# Reading a nanobody interface, substitution by substitution

The starting design is a nanobody that sits against a bacterial polymerase nucleotidyl transferase domain-containing protein, using all three binding loops (CDRs).

Target: MSKKEIEKILRRNKAILKKYKVSKVGIFGSFATGKTKKKSDVDLLVEFEDVIDLFDFVHLTDEIQKVLKVKVDLSTPDAIKPYIKPMILREVEWIEGL

Starting design: DVQLVESGGGLVQAGGSLRLSCAASGFIFSESYMYWGRQAPGKGREWVSGINWNGSKTAYASSVKGRFTISRDNAKNTLYLQMNNLKPEDTALYYCVKLMYSLDPNDPNYGTYIYWGQGTQVTVSS

Predicted complex (target, then binder):
């Protein structure tokens, strides 16, 4: 599955992202750089408009996994350790229109 | 290294109040969302409350809404939970919680994981 295919599927499924008040979603890691890590998970970075509970964070991950039909590692900018955060934020490709 | 150290727990009668504190280090606290979780005896961990980086937005589990107040002091790298009108059902080990991400494949928590502090015990007697 390509980065552009992931983008298309997420755009078609905006309702999931709106349900959890996601303000931004981006692709990073092996699918953004073309390099495979430990496994072929899709690494997504999200920002929220509001504070959600961590069980809803897990549910969001599961719903995104259902539509992408691959394993998803969902994270947030504040979850990333300070020394690697600038590298990831430089690498992330934010999806327009959400 | 990330450290979350909770304090302020104790024994209290039903209807009473406690204020929990969490001293945070090893990350940029003022840029982080923070959470409280708890684990009652013989039960799984549950979410209690969350707060965004500057404190402008908060959320609560339905079981504590109206009784608990989450807050933060970014100058002191400290997270708080004010607990009022405590009930025996609130008896639990209370944890300061943060979402974490590790790129290190040798880290047993490789990828996204939830980091729980050491906890502070709250016991509410009837």
């Amino acid at each position: 599955m390509s980065k552009k295919e992931i983008e298309k599927i997420l755009r078609r499924n905006k309702a999931i992202l709106k349900k959890y008040k996601v303000s931004k979603v981006g692709i990073f890691g092996s699918f953004a750089t073309g390099k495979t890590k430990k496994k072929s998970d899709v690494d997504l970075l999200v920002e929220f408009e509001d504070v959600i509970d961590l069980f809803d964070f897990v549910h969001l991950t599961d719903e995104i996994q259902k539509v992408l039909k691959v394993k998803v590692d969902l994270s947030t900018p504040d979850a990333i350790k300070p020394y690697i955060k600038p590298m990831i934020l430089r690498e992330v490709e934010w999806i327009e229109g959400l | 290294d990330v450290q979350l150290v909770e304090s302020g727990g104790g024994l209290v009668q039903a209807g009473g109040s406690l204020r929990l504190s969490c001293a945070a280090s090893g990350f940029i606290f003022s840029e982080s969302y923070m959470y409280w979780g708890r684990q009652a005896p013989g039960k799984g961990r549950e979410w209690v409350s969350g707060i965004n980086w500057n404190g402008s937005k908060t959320a609560y589990a339905s079981s504590v809404k109206g009784r608990f107040t989450i807050s933060r002091d970014n100058a002191k790298n400290t997270l708080y939970l004010q607990m009022n009108n405590l009930k025996p059902e609130d008896t639990a080990l209370y944890y300061c919680v943060k979402l974490m991400y590790s790129l290190d494949p040798n880290d047993p928590n490789y990828g996204t994981y939830i980091y729980w502090g050491q906890g502070t015990q709250v016991t509410v007697s009837s």

Numbering is sequential along each chain, and residues belong to the nanobody unless marked as the target's. CDR1 reaches target L54, D78 and P82, while CDR2 meets target E49 to V51. CDR3 spreads across target F28, F57 and much of the stretch from D73 to I84.

All structures and binding effects here are computed estimates, with no experimental test behind them. Each variant starts from the best design so far, and its substitutions carry forward only where stated.

## 1. Y101R+G111R

Problem: In CDR3, Y101 rests against target F28, S75, A79 and I80, while G111 grazes target D73. What do two arginines do here?

Solution: The variant is expected to be a weaker binder, with no reliable pose. Charge may suit Y101's largely hydrophobic surroundings poorly, though either substitution could be responsible.

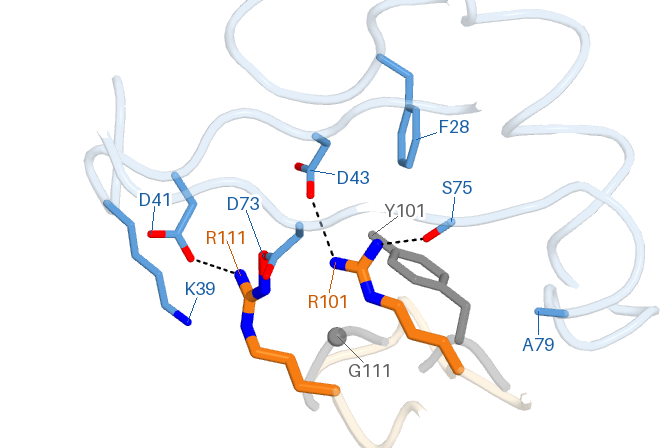
Y101R+G111R near target F28, D73 and A79, with old side chains gray, new ones orange and target residues blue. These views use one predicted model apiece and draw its polar contacts as dashes; the text counts only contacts that most of the models share.

## 2. Y35K+I114N

Problem: Y35 in CDR1 and I114 in CDR3 both lean on target L54. Can lysine and asparagine take over?

Solution: Much weaker binding is predicted, and the placement becomes uncertain. Together, these polar replacements probably make a poor cover for leucine.

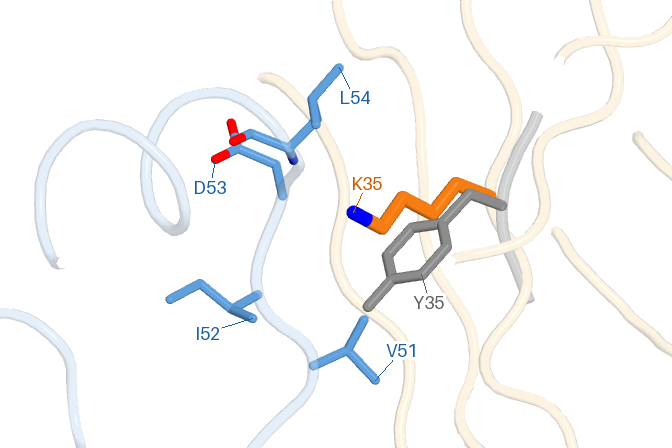
Y35K beside target V51 to L54.

## 3. S56N

Problem: S56 in CDR2 has no consistent target contact. Does the longer asparagine matter?

Solution: Expected binding is essentially unchanged. Asparagine finds no steady partner either.

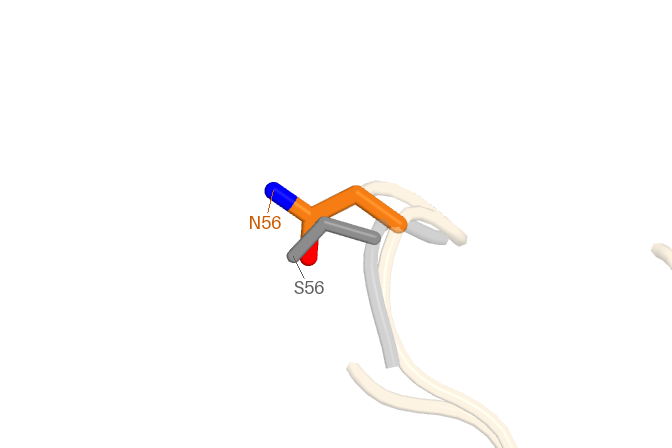
S56N, with no target residue close enough to draw.

## 4. I28T

Problem: I28 in CDR1 lies against target P82. How does the smaller, more polar threonine fare?

Solution: It is predicted to bind about as well. T28 only brushes the proline, suggesting that close packing here contributes little.

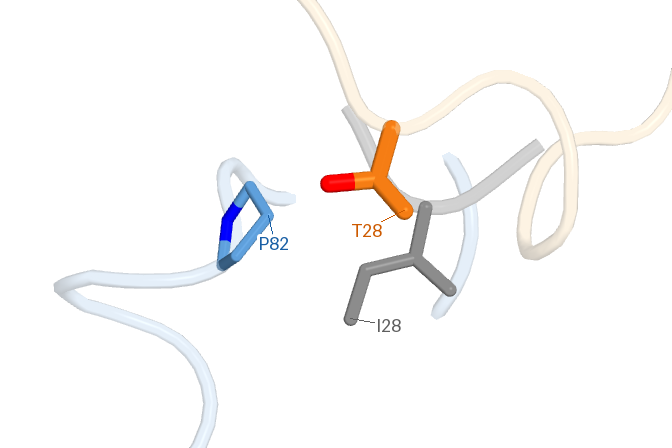
I28T beside target P82.

## 5. M100G

Problem: M100 in CDR3 rests on target K81. What happens without its side chain?

Solution: A far weaker binder is expected, with no convincing pose. Glycine removes packing against the lysine and may also loosen the loop.

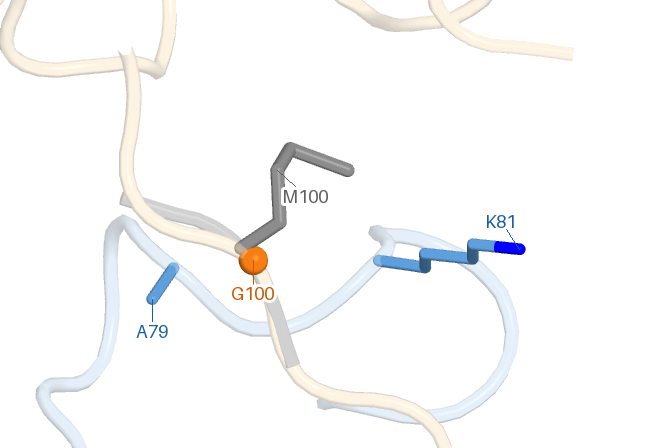
M100G near target A79 and K81.

## 6. T112Y

Problem: T112 in CDR3 touches target F57 and L74 and hydrogen-bonds to target D73 and the L74 backbone. Does tyrosine suit this site?

Solution: The prediction is a much weaker binder with no settled placement. The large ring probably cannot fit where threonine makes its close polar contacts.

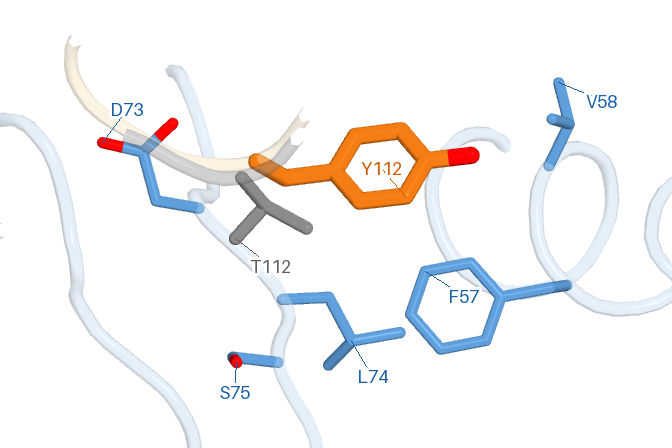
T112Y among target F57, D73 and L74.

## 7. S32G+Y113E

Problem: S32 in CDR1 skims target D78, and Y113 in CDR3 has no steady partner on the target. What do glycine and glutamate change?

Solution: Predicted binding falls sharply, leaving no reliable pose. The contacts do not explain this, though either residue might support loop shape.

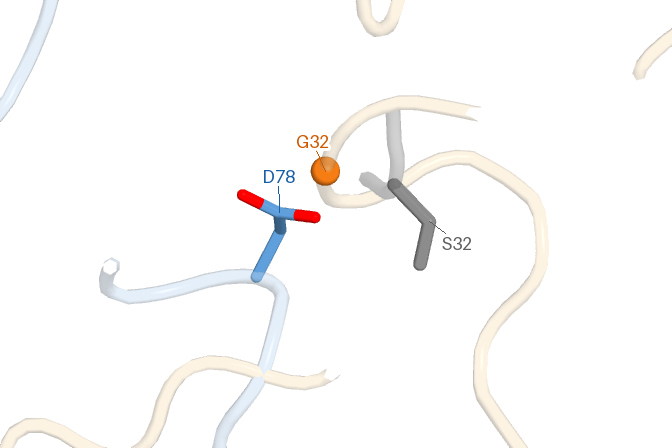
S32G near target D78, with the variant laid onto the earlier pose.

## 8. L99V+Y101F

Problem: In CDR3, L99 meets target F57 and A79, while Y101 sits against target F28, S75, A79 and I80. What follows from trimming both?

Solution: This variant is expected to be a far weaker binder, and its pose is unresolved. Leucine's reach, tyrosine's hydroxyl or both may matter, however conservative the substitutions look.

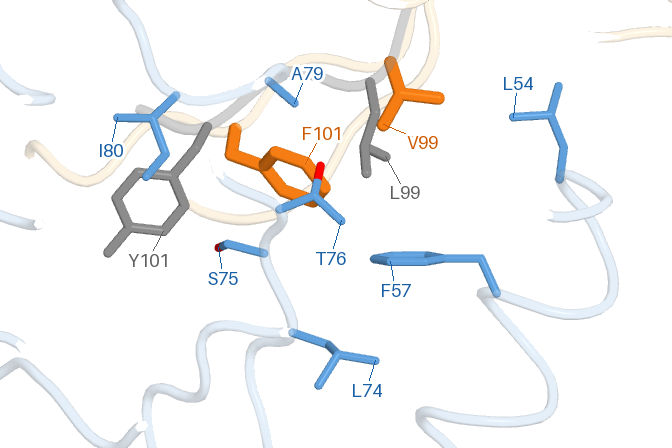
L99V+Y101F near target F57, S75 and A79.

## 9. S32K

Problem: S32 lightly touches the acidic target D78. How does a positive charge fare beside it?

Solution: Weaker binding is expected, without a dependable pose. Lysine may be too bulky here, despite the complementary charge.

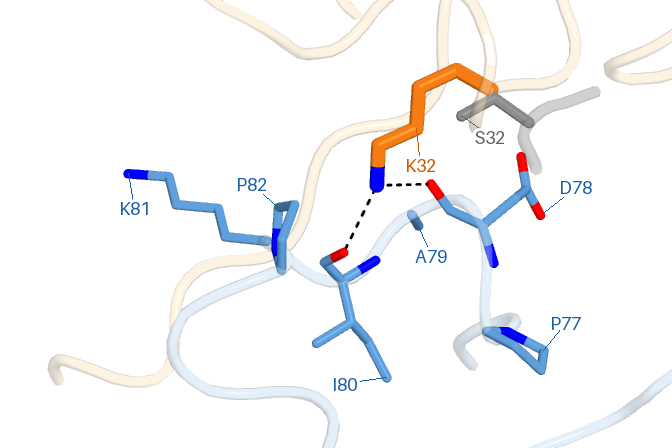
S32K beside target P77 to P82.

## 10. I28L+M34I

Problem: In CDR1, I28 contacts target P82, while M34 makes no regular target contact. What comes of reshaping both hydrophobic side chains?

Solution: The variant is expected to be a stronger binder and becomes the best design so far. L28 only grazes target P82, and I34 has no steady contact. Elsewhere, T112 gains a hydrogen bond to target S75, while Y101 loses its packing there. The benefit may be indirect, through the nanobody's internal packing.

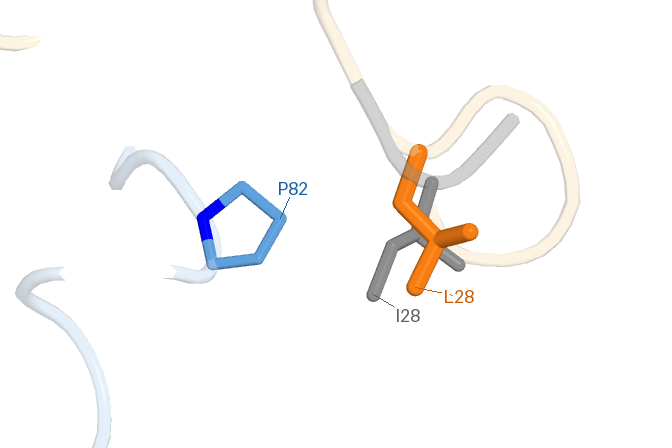
I28L beside target P82.

## 11. G111E

Problem: G111 just reaches target D73. What does glutamate do in its place?

Solution: A much weaker binder is predicted, with no clear placement. Charge repulsion is possible, but the earlier variant containing arginine here also lost ground, so glycine's size or flexibility may matter more.

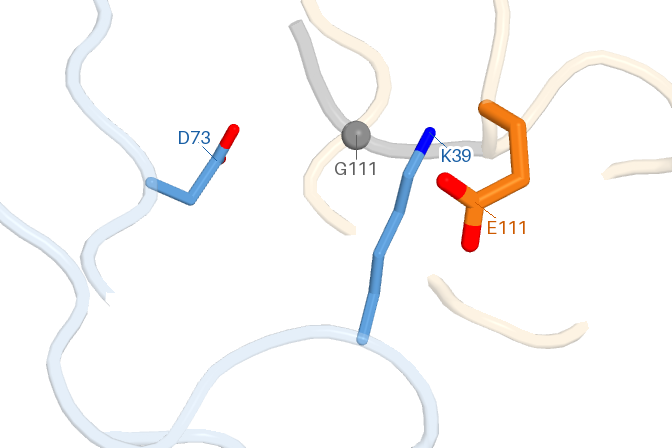
G111E near target K39 and D73, with the variant laid onto the earlier pose.

## 12. L28T

Problem: L28 brushes target P82. Does threonine make a difference with I34 present?

Solution: Predicted binding stays level, and L28 remains. T28 makes the same glancing contact. This tolerance hints that M34I drove the earlier gain, although it is not tested alone.

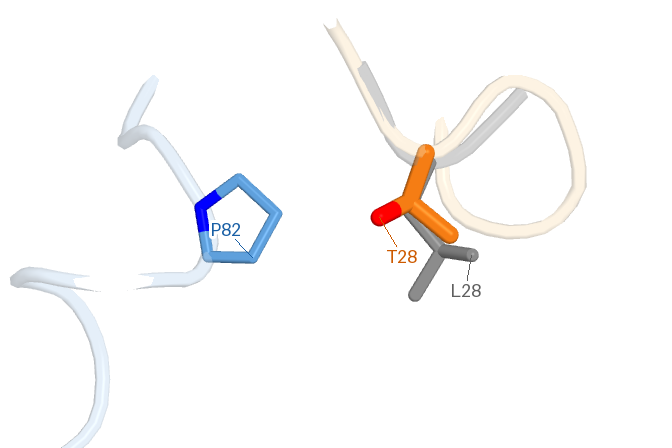
L28T beside target P82.

## 13. Y33R+Y110P

Problem: Y33 in CDR1 lies against target V51 and D78, and Y110 in CDR3 against target T33 and K38. How do arginine and proline compare?

Solution: Binding is expected to be far weaker. R33 keeps the backbone hydrogen bond to target D78 and adds a salt bridge, but loses target V51. P110 merely skims target D73. T112 also loses packing, while V97 and Y101 gain some. The lost aromatic contacts, or proline's backbone constraint, may outweigh the new charge pair.

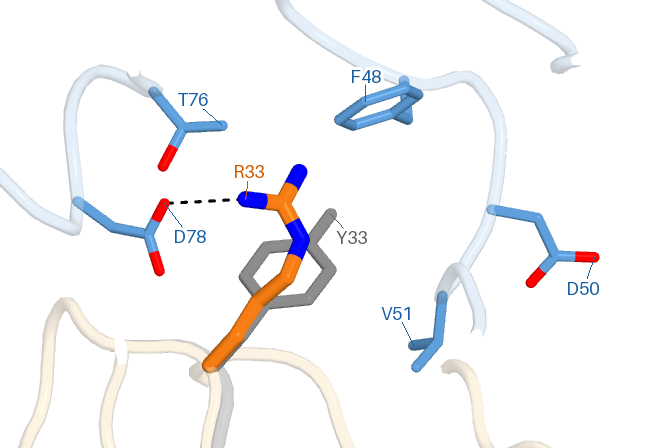
Y33R near target V51 and D78.

## 14. T112Y

Problem: T112 now hydrogen-bonds to target S75 as well as D73 and L74. How does tyrosine fare in this setting?

Solution: Again, a far weaker binder is expected, with no trustworthy pose. The repeat supports a need for a compact hydrogen-bonding side chain.

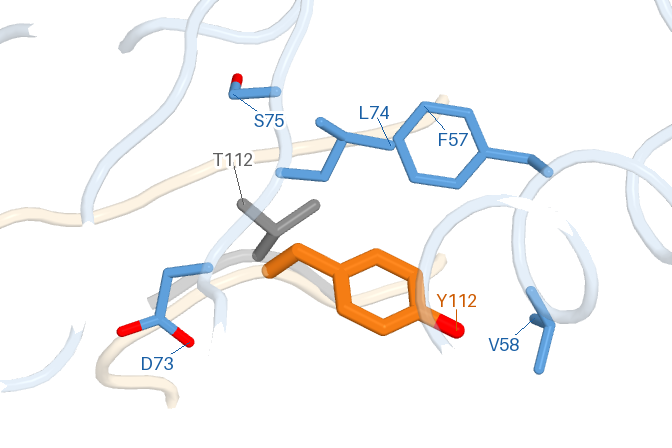
T112Y beside target D73, L74 and S75.

## 15. M100I

Problem: M100 lies along target K81. What does the branched isoleucine change?

Solution: The variant is predicted to be a stronger binder, and M100I carries forward. I100 still rests on target K81. Y101 gains a backbone-to-backbone hydrogen bond with that lysine and regains target S75, and L28 settles against target P82, although T112 loses its hydrogen bond to target S75. Branching may steady an extended backbone, which would also fit the result with flexible glycine.

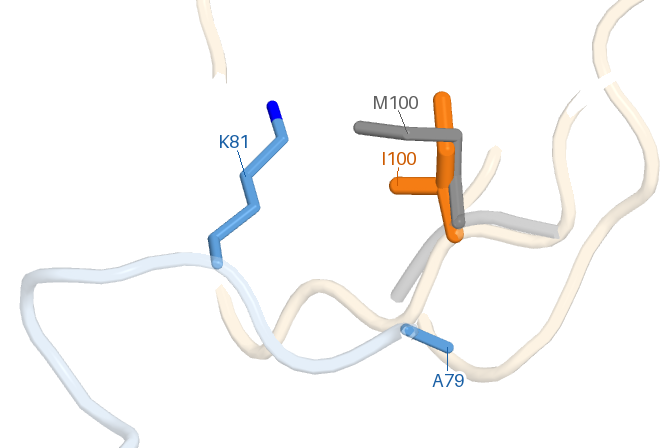
M100I near target A79 and K81.

## 16. S102D

Problem: S102 in CDR3 also touches target K81. What is the effect of a negative charge?

Solution: Stronger binding is expected, making this the best design so far. D102 keeps the packing, forms a salt bridge with target K81 and hydrogen-bonds to target Y83. Farther along, L103 meets target T33, and P108 and Y110 gain hydrogen bonds to target K39 and K37, respectively. The charge pair plausibly helps seat the whole loop.

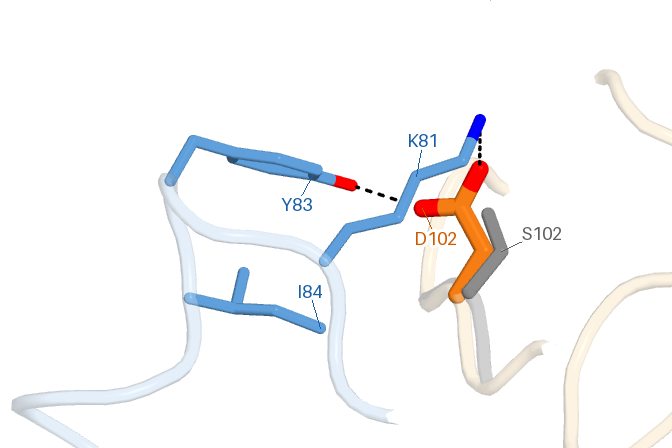
S102D among target K81, Y83 and I84.

## 17. Y35L+A59T

Problem: Y35 covers target L54, and A59 in CDR2 meets target V51. Do leucine and threonine suit this patch?

Solution: The pair is expected to give a much weaker binder, with an uncertain pose. Leucine may lack the ring's reach, or threonine may crowd the valine.

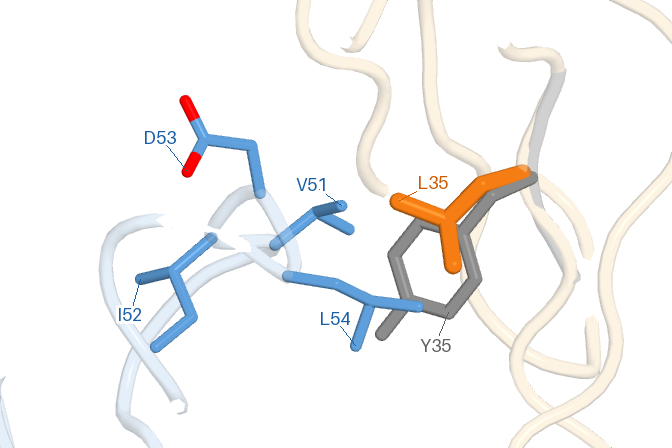
Y35L near target V51 to L54, with the variant laid onto the earlier pose.

## 18. S56N

Problem: S56 still lacks a steady target contact. Does asparagine matter after the changes to CDR1 and CDR3?

Solution: Expected binding is about the same, so serine stays. N56 finds no partner, and L103 loses contact with target T33 at no evident cost.

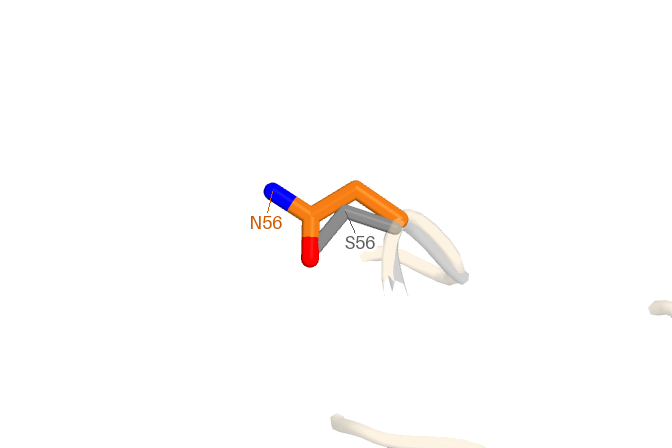
S56N, with no target residue near enough to show.

## 19. N106D

Problem: N106 in CDR3 has no consistent target contact. What does aspartate do at this position?

Solution: No appreciable change in binding is predicted, and asparagine stays. Unlike D102, D106 has no steady partner, which probably explains the difference.

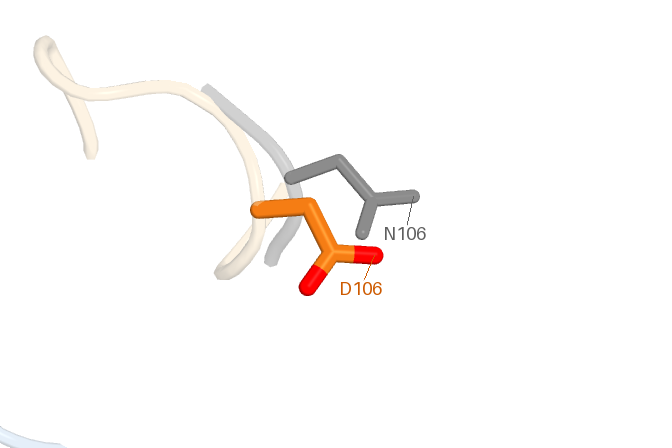
N106D, with no target residue in drawing range.

## What this target wants

The best design overall carries I28L+M34I+M100I+S102D. It has a confidently modeled interface and is expected to be a far stronger binder than the starting design.

Final design: DVQLVESGGGLVQAGGSLRLSCAASGFLFSESYIYWGRQAPGKGREWVSGINWNGSKTAYASSVKGRFTISRDNAKNTLYLQMNNLKPEDTALYYCVKLIYDLDPNDPNYGTYIYWGQGTQVTVSS

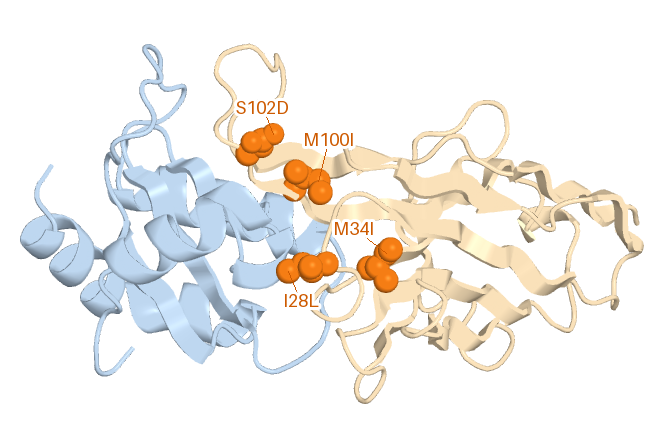
The final complex, with the target pale blue, the nanobody pale orange and the substituted side chains as orange spheres.

The predictions favor a CDR3 fitted closely to target A79 through I84: branched, hydrophobic I100, aromatic Y101 with its backbone hydrogen bonds, and acidic D102 beside target K81. They also favor small, polar T112 against target D73 to S75, and probably I34 as internal support.

Hydrophobic cover appears worth preserving, with Y35 and I114 on target L54, Y33 and A59 on target V51, and L99 on target F57. That evidence, like the case for Y101 and Y110, comes from paired substitutions. Positions 28, 56 and 106 tolerate the replacements tried.

The predictions argue against glycine at 100, tyrosine at 112, long charged side chains at 32 or 111, and giving up hydrophobic packing for charge. The one added charge they reward finds a partner while keeping the packing already there.